The target, an NR LBD domain-containing protein from Rhabditida: MHTFFDSKLFEDNNACQKTNRAMAITEGVTVGWLPRSLQERRRDAVAAGKALSFSLSGLTPVMAAMIDYVMKPFRQLNISTTEFAALQAIMFFDPDTEGIDSASQRNVAAEQKKLLTALHRHIQKNYKSPMADERYANILLRIPTIRVSILNSVT

The starting minibinder, 79 residues long: SRRRLRREGRQLLRRLVERLVEDIEDDDERRRLVDSALDRFDREFGDDDDDEFDPDDEEDAAAIIREILFETWLDLYFN

The site was a largely helical, hydrophobic stretch of the target, running from Leu56 through Met63, Ile67 and Met71 to Phe84, with charged Asp68, Lys72 and Arg75 alongside. The binder engaged it mainly through helices 1 and 3. All structures and binding effects here were inferred by computation, not observed. Each design was made from the best one so far, the incumbent, and compared with it.

## Design 1: positions 62, 66 and 73

With p.Ala62Ser, p.Arg66Met and p.Trp73Phe in helix 3, the binder was predicted to bind more avidly than the start, and it became the incumbent. Ser62 gained a hydrogen bond to the backbone of target Phe54, and binder Met66 reached target Leu59 as well as Met63, plausibly suiting that greasy patch better than arginine. Phe73 kept target Met71 and Phe84 but gave up Phe74 and a backbone hydrogen bond. No single substitution could be credited.

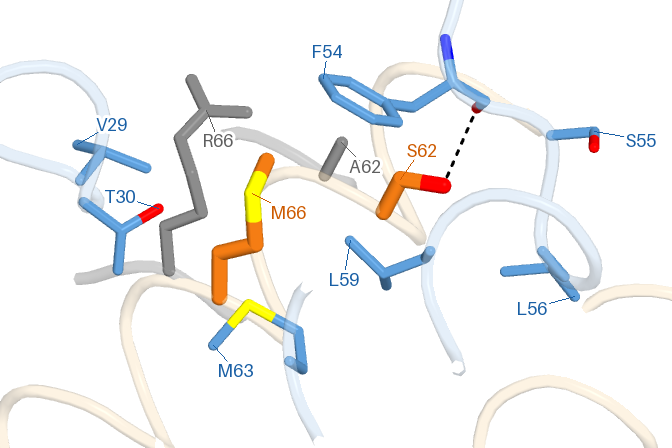
Substitutions p.Arg66Met and p.Ala62Ser with target Phe54, Leu59 and Met63; old side chains are gray, new ones orange and target residues blue. In every panel, a dashed line is a polar contact in that particular model; the text follows the consensus of the predictions, so the two can differ.

## Design 2: position 16

I'd call p.Leu16Asp a predicted loser for binding, and it was dropped. From helix 1, leucine had rested against target Met63 and Ile67. Aspartate kept only Ile67, which binder Leu20 no longer reached, so reduced packing may explain the cost in this background.

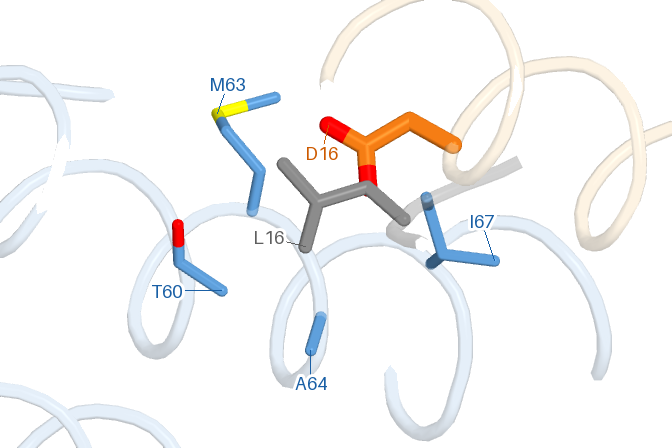
Substitution p.Leu16Asp with target Met63 and Ile67.

## Design 3: positions 16 and 67

Under p.Leu16Arg and p.Glu67Asp, modelled binding was severely impaired. The binder could not be placed reliably, leaving no new contacts to read. Its Glu67 had had no stable partner, so suspicion fell on the long, charged arginine replacing leucine beside target Met63 and Ile67.

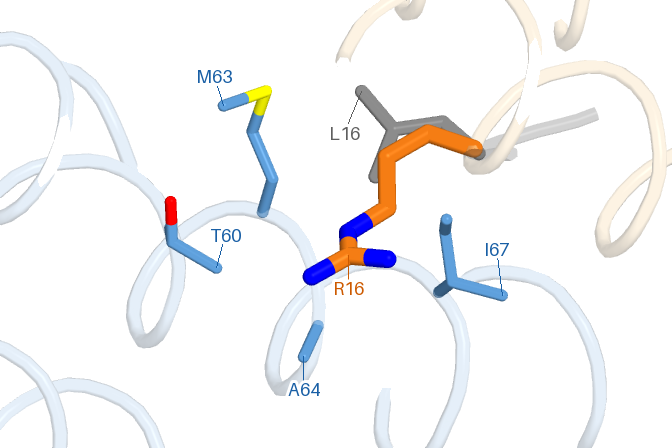
Substitution p.Leu16Arg with target Met63, Ala64 and Ile67.

## Design 4: positions 62, 67 and 78

The binder with p.Ser62Tyr, p.Glu67Trp and p.Phe78Met was expected to bind far less avidly than the incumbent. Tyr62 exchanged serine's hydrogen bond for contact with target Leu59 and Met63, Trp67 found no steady partner, and Met78 only grazed target Thr81. The binder shifted, and its Ile65, Met66 and Leu69 lost contacts, perhaps crowded out by the tyrosine.

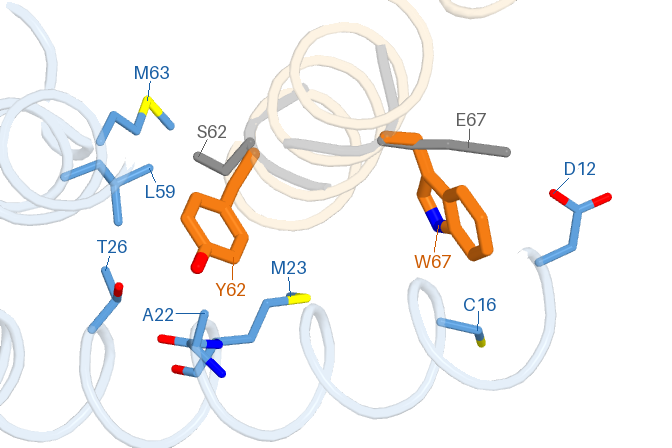
Substitutions p.Ser62Tyr and p.Glu67Trp with target Thr26, Leu59 and Met63, the old binder overlaid on the new pose.

## Design 5: positions 19 and 62

I'd call p.Arg19Val with p.Ser62Leu a heavy loser for predicted binding. No trustworthy arrangement emerged. Valine could not reproduce arginine's salt bridge to target Asp68, nor leucine the serine's hydrogen bond to target Phe54, and either loss might have mattered.

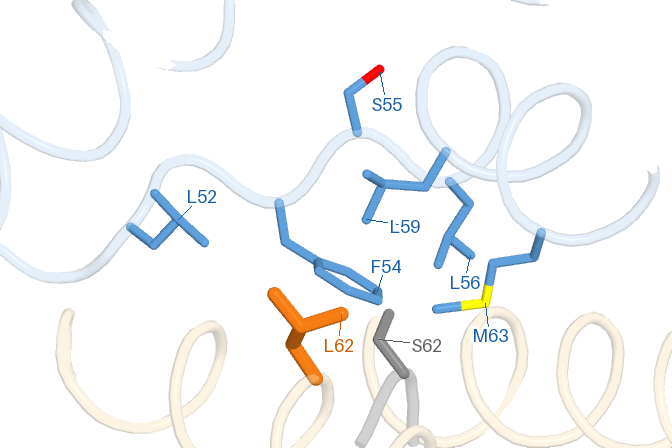
Substitution p.Ser62Leu with target Phe54, Ser55 and Leu59.

## Design 6: positions 12, 16 and 63

Under p.Leu12Pro, p.Leu16Lys and p.Ala63Ser, computed binding was greatly impaired, and the binder's placement was uncertain. The two leucines had covered target Leu56, Thr60, Met63 and Ile67, whereas binder Ala63 had made no lasting contact. Proline interrupts helical hydrogen bonding, so it may also have distorted helix 1.

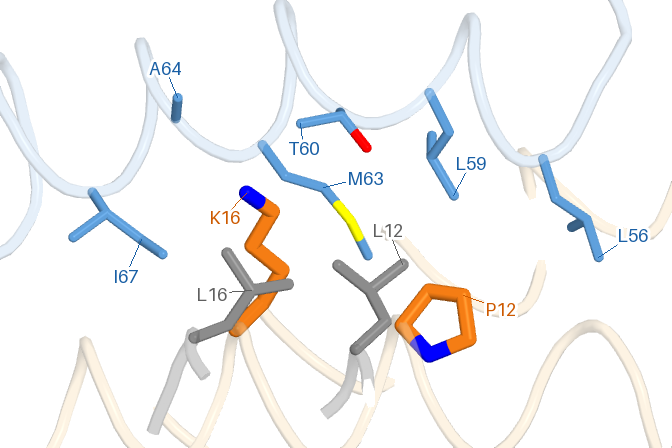
Substitutions p.Leu16Lys and p.Leu12Pro with target Leu56, Thr60, Met63 and Ile67.

## Design 7: position 77

The binder with p.Tyr77Leu was predicted to bind more avidly and replaced design 1 as incumbent. Near the end of helix 3, leucine kept tyrosine's contact with target Arg75 and added Ile79. Binder Phe73 and Leu76 picked up target Phe74 and Arg75, respectively, although two binder residues left target Ile25. A smaller side chain may have let the helix end settle closer.

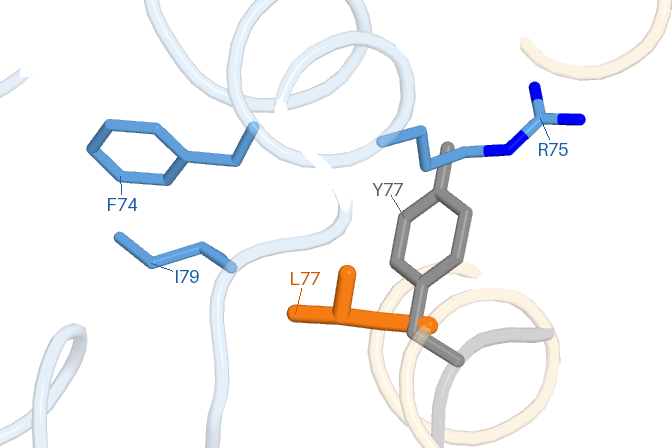
Substitution p.Tyr77Leu with target Phe74, Arg75 and Ile79, the old binder overlaid on the new pose.

## Design 8: position 73

I'd call p.Phe73Val a major loser for modelled binding. The ring had spanned target Met71, Phe74 and Phe84, while valine reached only Met71. Made alone, this substitution gave good reason to infer that the hydrophobic cluster needed a large side chain.

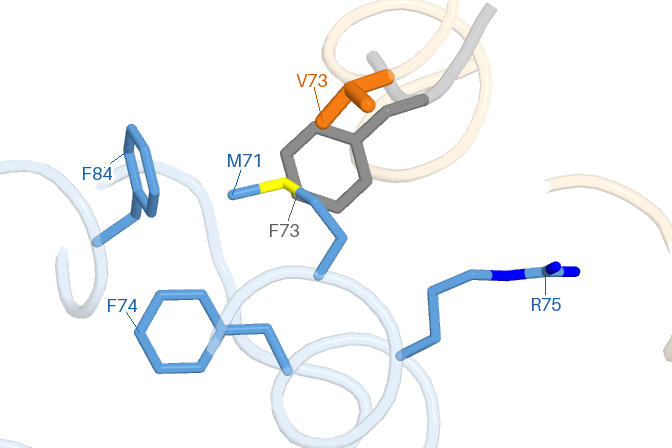
Substitution p.Phe73Val with target Met71, Phe74 and Phe84.

## Design 9: positions 60 and 77

Under p.Asp60Asn and p.Leu77Phe, predicted binding was impaired. Neutral Asn60 lost the salt bridge to target Lys18. Binder Phe77 gained target Phe74 just as binder Phe73 lost it, suggesting that the two rings competed for one surface.

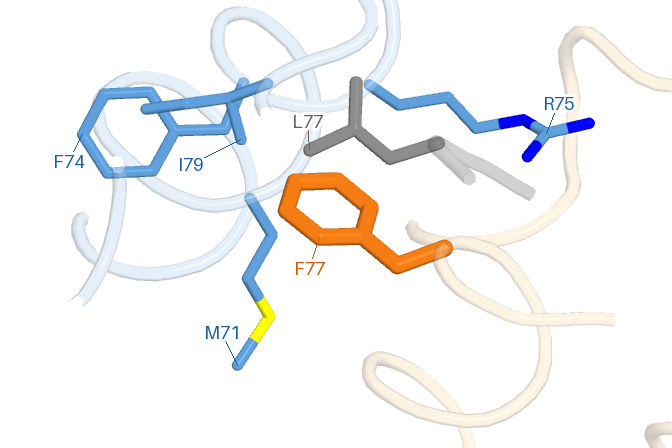
Substitution p.Leu77Phe with target Phe74, Arg75 and Ile79.

## Design 10: positions 60, 62 and 66

With p.Asp60Arg, p.Ser62Glu and p.Met66Gln, the binder was expected to bind less avidly than the incumbent. The bridge to target Lys18 disappeared, as did both the hydrogen bond and the methionine packing at target Phe54. The binder moved, and a new salt bridge from its Glu58 to target Arg42 apparently did not compensate.

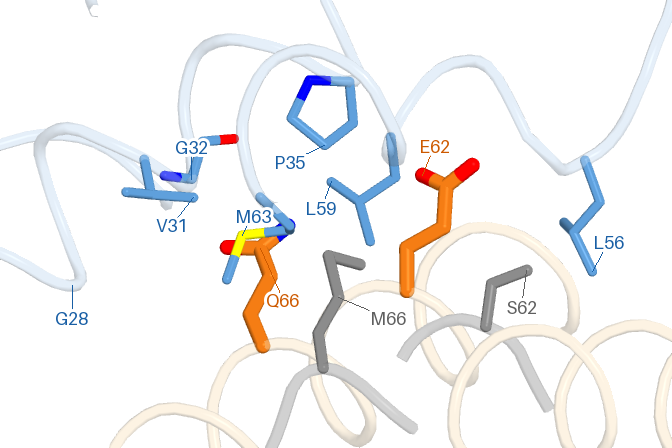
Substitutions p.Met66Gln and p.Ser62Glu with target Leu56, Leu59 and Met63.

## Design 11: positions 19, 76 and 78

I'd call p.Arg19Lys, p.Leu76Ala and p.Phe78Arg together about neutral for predicted binding, and the incumbent stayed. Lys19 retained the bridge to target Asp68 and added Ala64, but approached the like charge of target Lys72. Ala76 scarcely reached target Arg75, and Arg78 abandoned target Ser80, Thr81 and Phe84. The contacts did not explain why these losses cost so little.

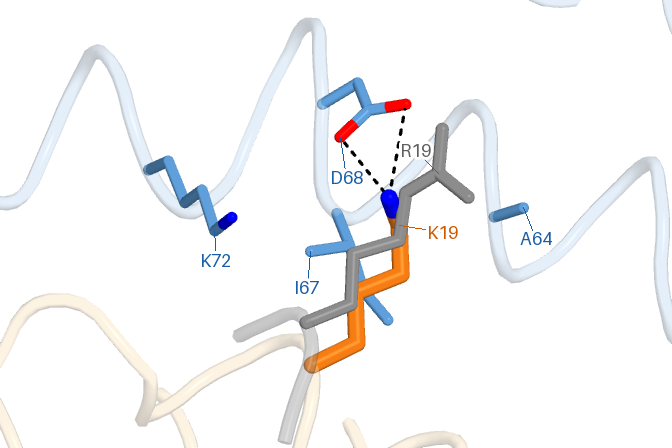
Substitution p.Arg19Lys with target Ala64, Asp68 and Lys72.

## Design 12: position 66

Under p.Met66Ile, modelled binding was essentially preserved, and the substitution was not adopted. Isoleucine lost target Phe54 but still lay against Leu59 and Met63, suggesting that this patch accepted more than one hydrophobic shape.

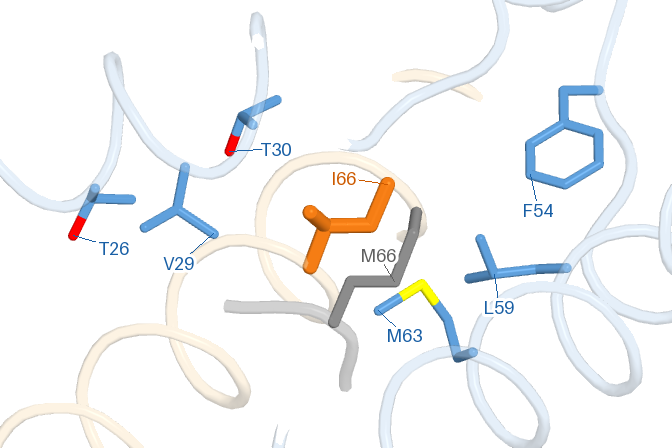
Substitution p.Met66Ile with target Phe54, Leu59 and Met63.

## Design 13: positions 62 and 63

The binder with p.Ser62Pro and p.Ala63Leu was predicted to bind less avidly than the incumbent. Proline touched target Phe54 and Leu56 but could not donate serine's hydrogen bond, and Leu63, like the alanine before it, only brushed the target. Binder Glu58 also lost its hydrogen bond to target Leu56, so the grip near this target loop probably loosened.

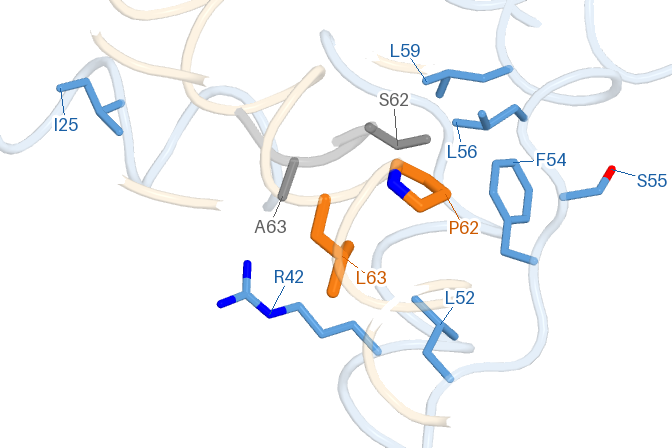
Substitutions p.Ser62Pro and p.Ala63Leu with target Arg42, Leu52, Phe54 and Leu56.

## Design 14: positions 40 and 58

I'd call p.Arg40Gln with p.Glu58Val a loser for computed binding. Position 40, in binder helix 2, had no stable target contact either way. Glu58 had nestled against target Ser55 and Leu56 and hydrogen bonded to the latter's backbone. Valine merely skimmed them, making it the likelier cause.

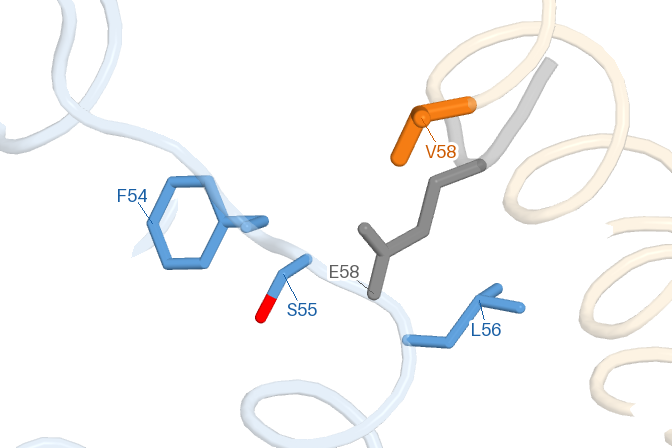
Substitution p.Glu58Val with target Phe54, Ser55 and Leu56.

## Design 15: positions 19 and 77

Under p.Arg19Lys and p.Leu77Gln, predicted binding was improved, and this design succeeded design 7 as incumbent. Gln77 kept leucine's contacts with target Arg75 and Ile79 and added a hydrogen bond to the Ile79 backbone. Lys19 again held target Asp68 and gained Ala64. The new hydrogen bond was a plausible explanation, though neither substitution was tested alone.

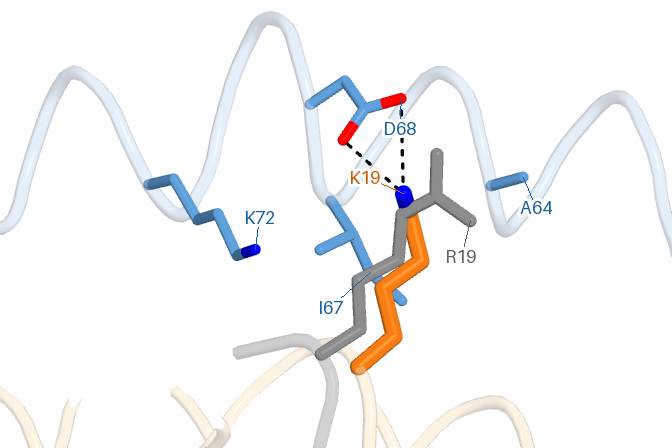
Substitution p.Arg19Lys with target Ala64, Ile67, Asp68 and Lys72.

## Design 16: position 69

With p.Leu69Tyr, the binder was expected to bind far less avidly than the incumbent. No dependable model of the complex resulted. Leucine had sat centrally against target Met63, Ile67 and Met71, where a bulky ring with a polar tip probably could not fit.

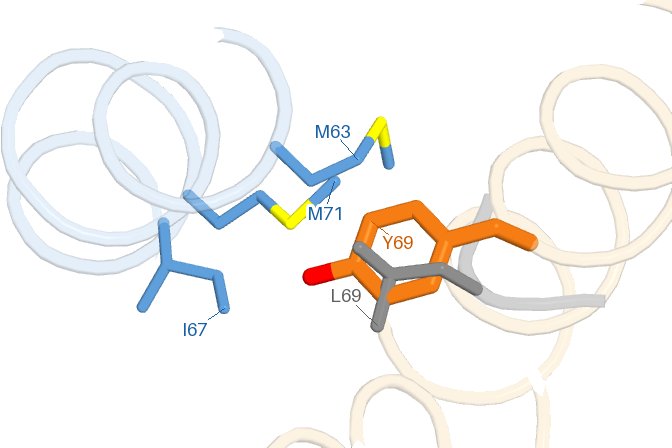
Substitution p.Leu69Tyr with target Met63, Ile67 and Met71.

## Design 17: positions 58, 67 and 74

I'd call p.Glu58Asp, p.Glu67Gln and p.Leu74Lys roughly neutral for modelled binding, and they were not retained. Although the binder shifted, Asp58 kept the hydrogen bond to target Leu56, suggesting that a shorter acid could serve. Gln67 gained target Ile25, while Lys74 loosened the contact with target Phe84.

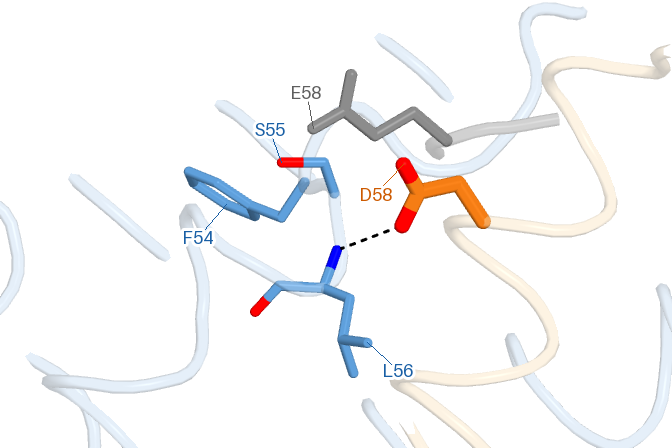
Substitution p.Glu58Asp with target Phe54, Ser55 and Leu56.

## Design 18: positions 5, 16 and 69

Under p.Leu5Phe, p.Leu16Asp and p.Leu69Val, computed binding was improved, and all three were carried forward. Val69 maintained contact with target Met63, Ile67 and Met71, but Phe5 hardly reached target Leu56, and Asp16 again lost target Met63. Meanwhile, binder Leu12 moved from target Leu56 to Leu59, and binder Arg15 gained a hydrogen bond to the backbone of target Thr60.

The substituted residues' own contacts did not explain the gain. Since p.Leu16Asp alone had been unfavorable in design 2, its effect may have depended on its neighbors, perhaps through a resettling of helix 1.

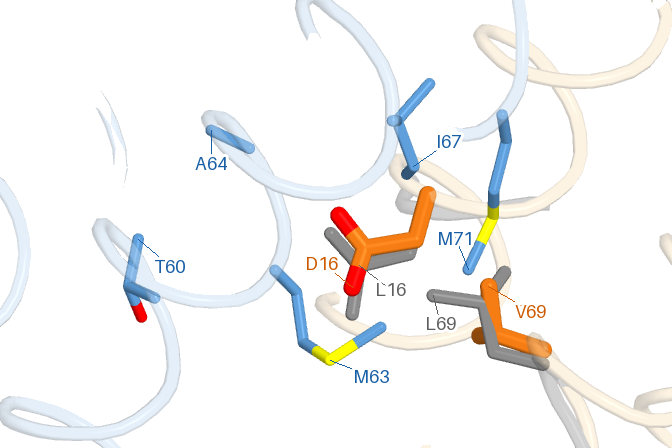
Substitutions p.Leu69Val and p.Leu16Asp with target Thr60, Met63, Ile67 and Met71.

## Design 19: positions 19, 58 and 69

The binder with p.Lys19Tyr, p.Glu58Lys and p.Val69Thr was predicted to bind less avidly than the incumbent. Tyr19 replaced the salt bridge to target Asp68 with a hydrogen bond and added contact with target Lys72. Lys58 let go of target Ser55 and Leu56, and the more polar Thr69 lost target Ile67. Any of these could have contributed.

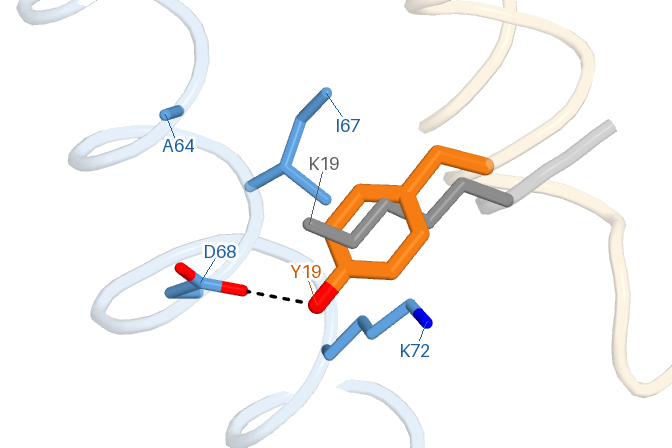
Substitution p.Lys19Tyr with target Ile67, Asp68 and Lys72.

## What the predictions favored

Design 18 was the best overall, with a confidently modelled interface and far better predicted binding than the start. It carried p.Leu5Phe, p.Leu16Asp, p.Arg19Lys, p.Ala62Ser, p.Arg66Met, p.Leu69Val, p.Trp73Phe and p.Tyr77Gln.

Its sequence: SRRRFRREGRQLLRRDVEKLVEDIEDDDERRRLVDSALDRFDREFGDDDDDEFDPDDEEDASAIIMEIVFETFLDLQFN

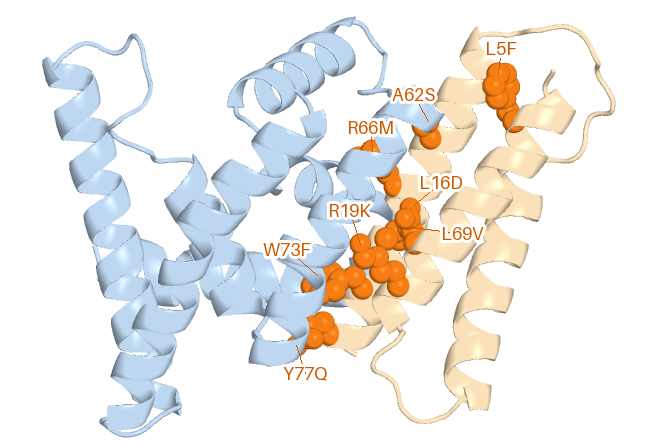
The final complex, with the target pale blue, the binder pale orange and side chains differing from the start as orange spheres.

The predictions favored a hydrophobic core on binder helix 3: methionine or isoleucine at 66 against target Leu59 and Met63, valine or leucine at 69 against target Met63, Ile67 and Met71, and phenylalanine at 73 across target Met71, Phe74 and Phe84.

At either end, they favored side chains that hydrogen bond to the target backbone: an acid at binder position 58 for target Leu56, serine at 62 for target Phe54, and glutamine at 77 for target Ile79. On helix 1, they favored lysine or arginine at 19 opposite target Asp68, with binder Leu12 retained beside target Thr60.

The clearest things to avoid were tyrosine at binder position 69 and valine at 73. Evidence from combined substitutions also argued against larger residues or proline at 62, proline at 12, and removing the charge at 19 or the acids at 58 and 60. Charge at binder position 16 was risky, and was favored only as aspartate in a design that also carried Phe5 and Val69.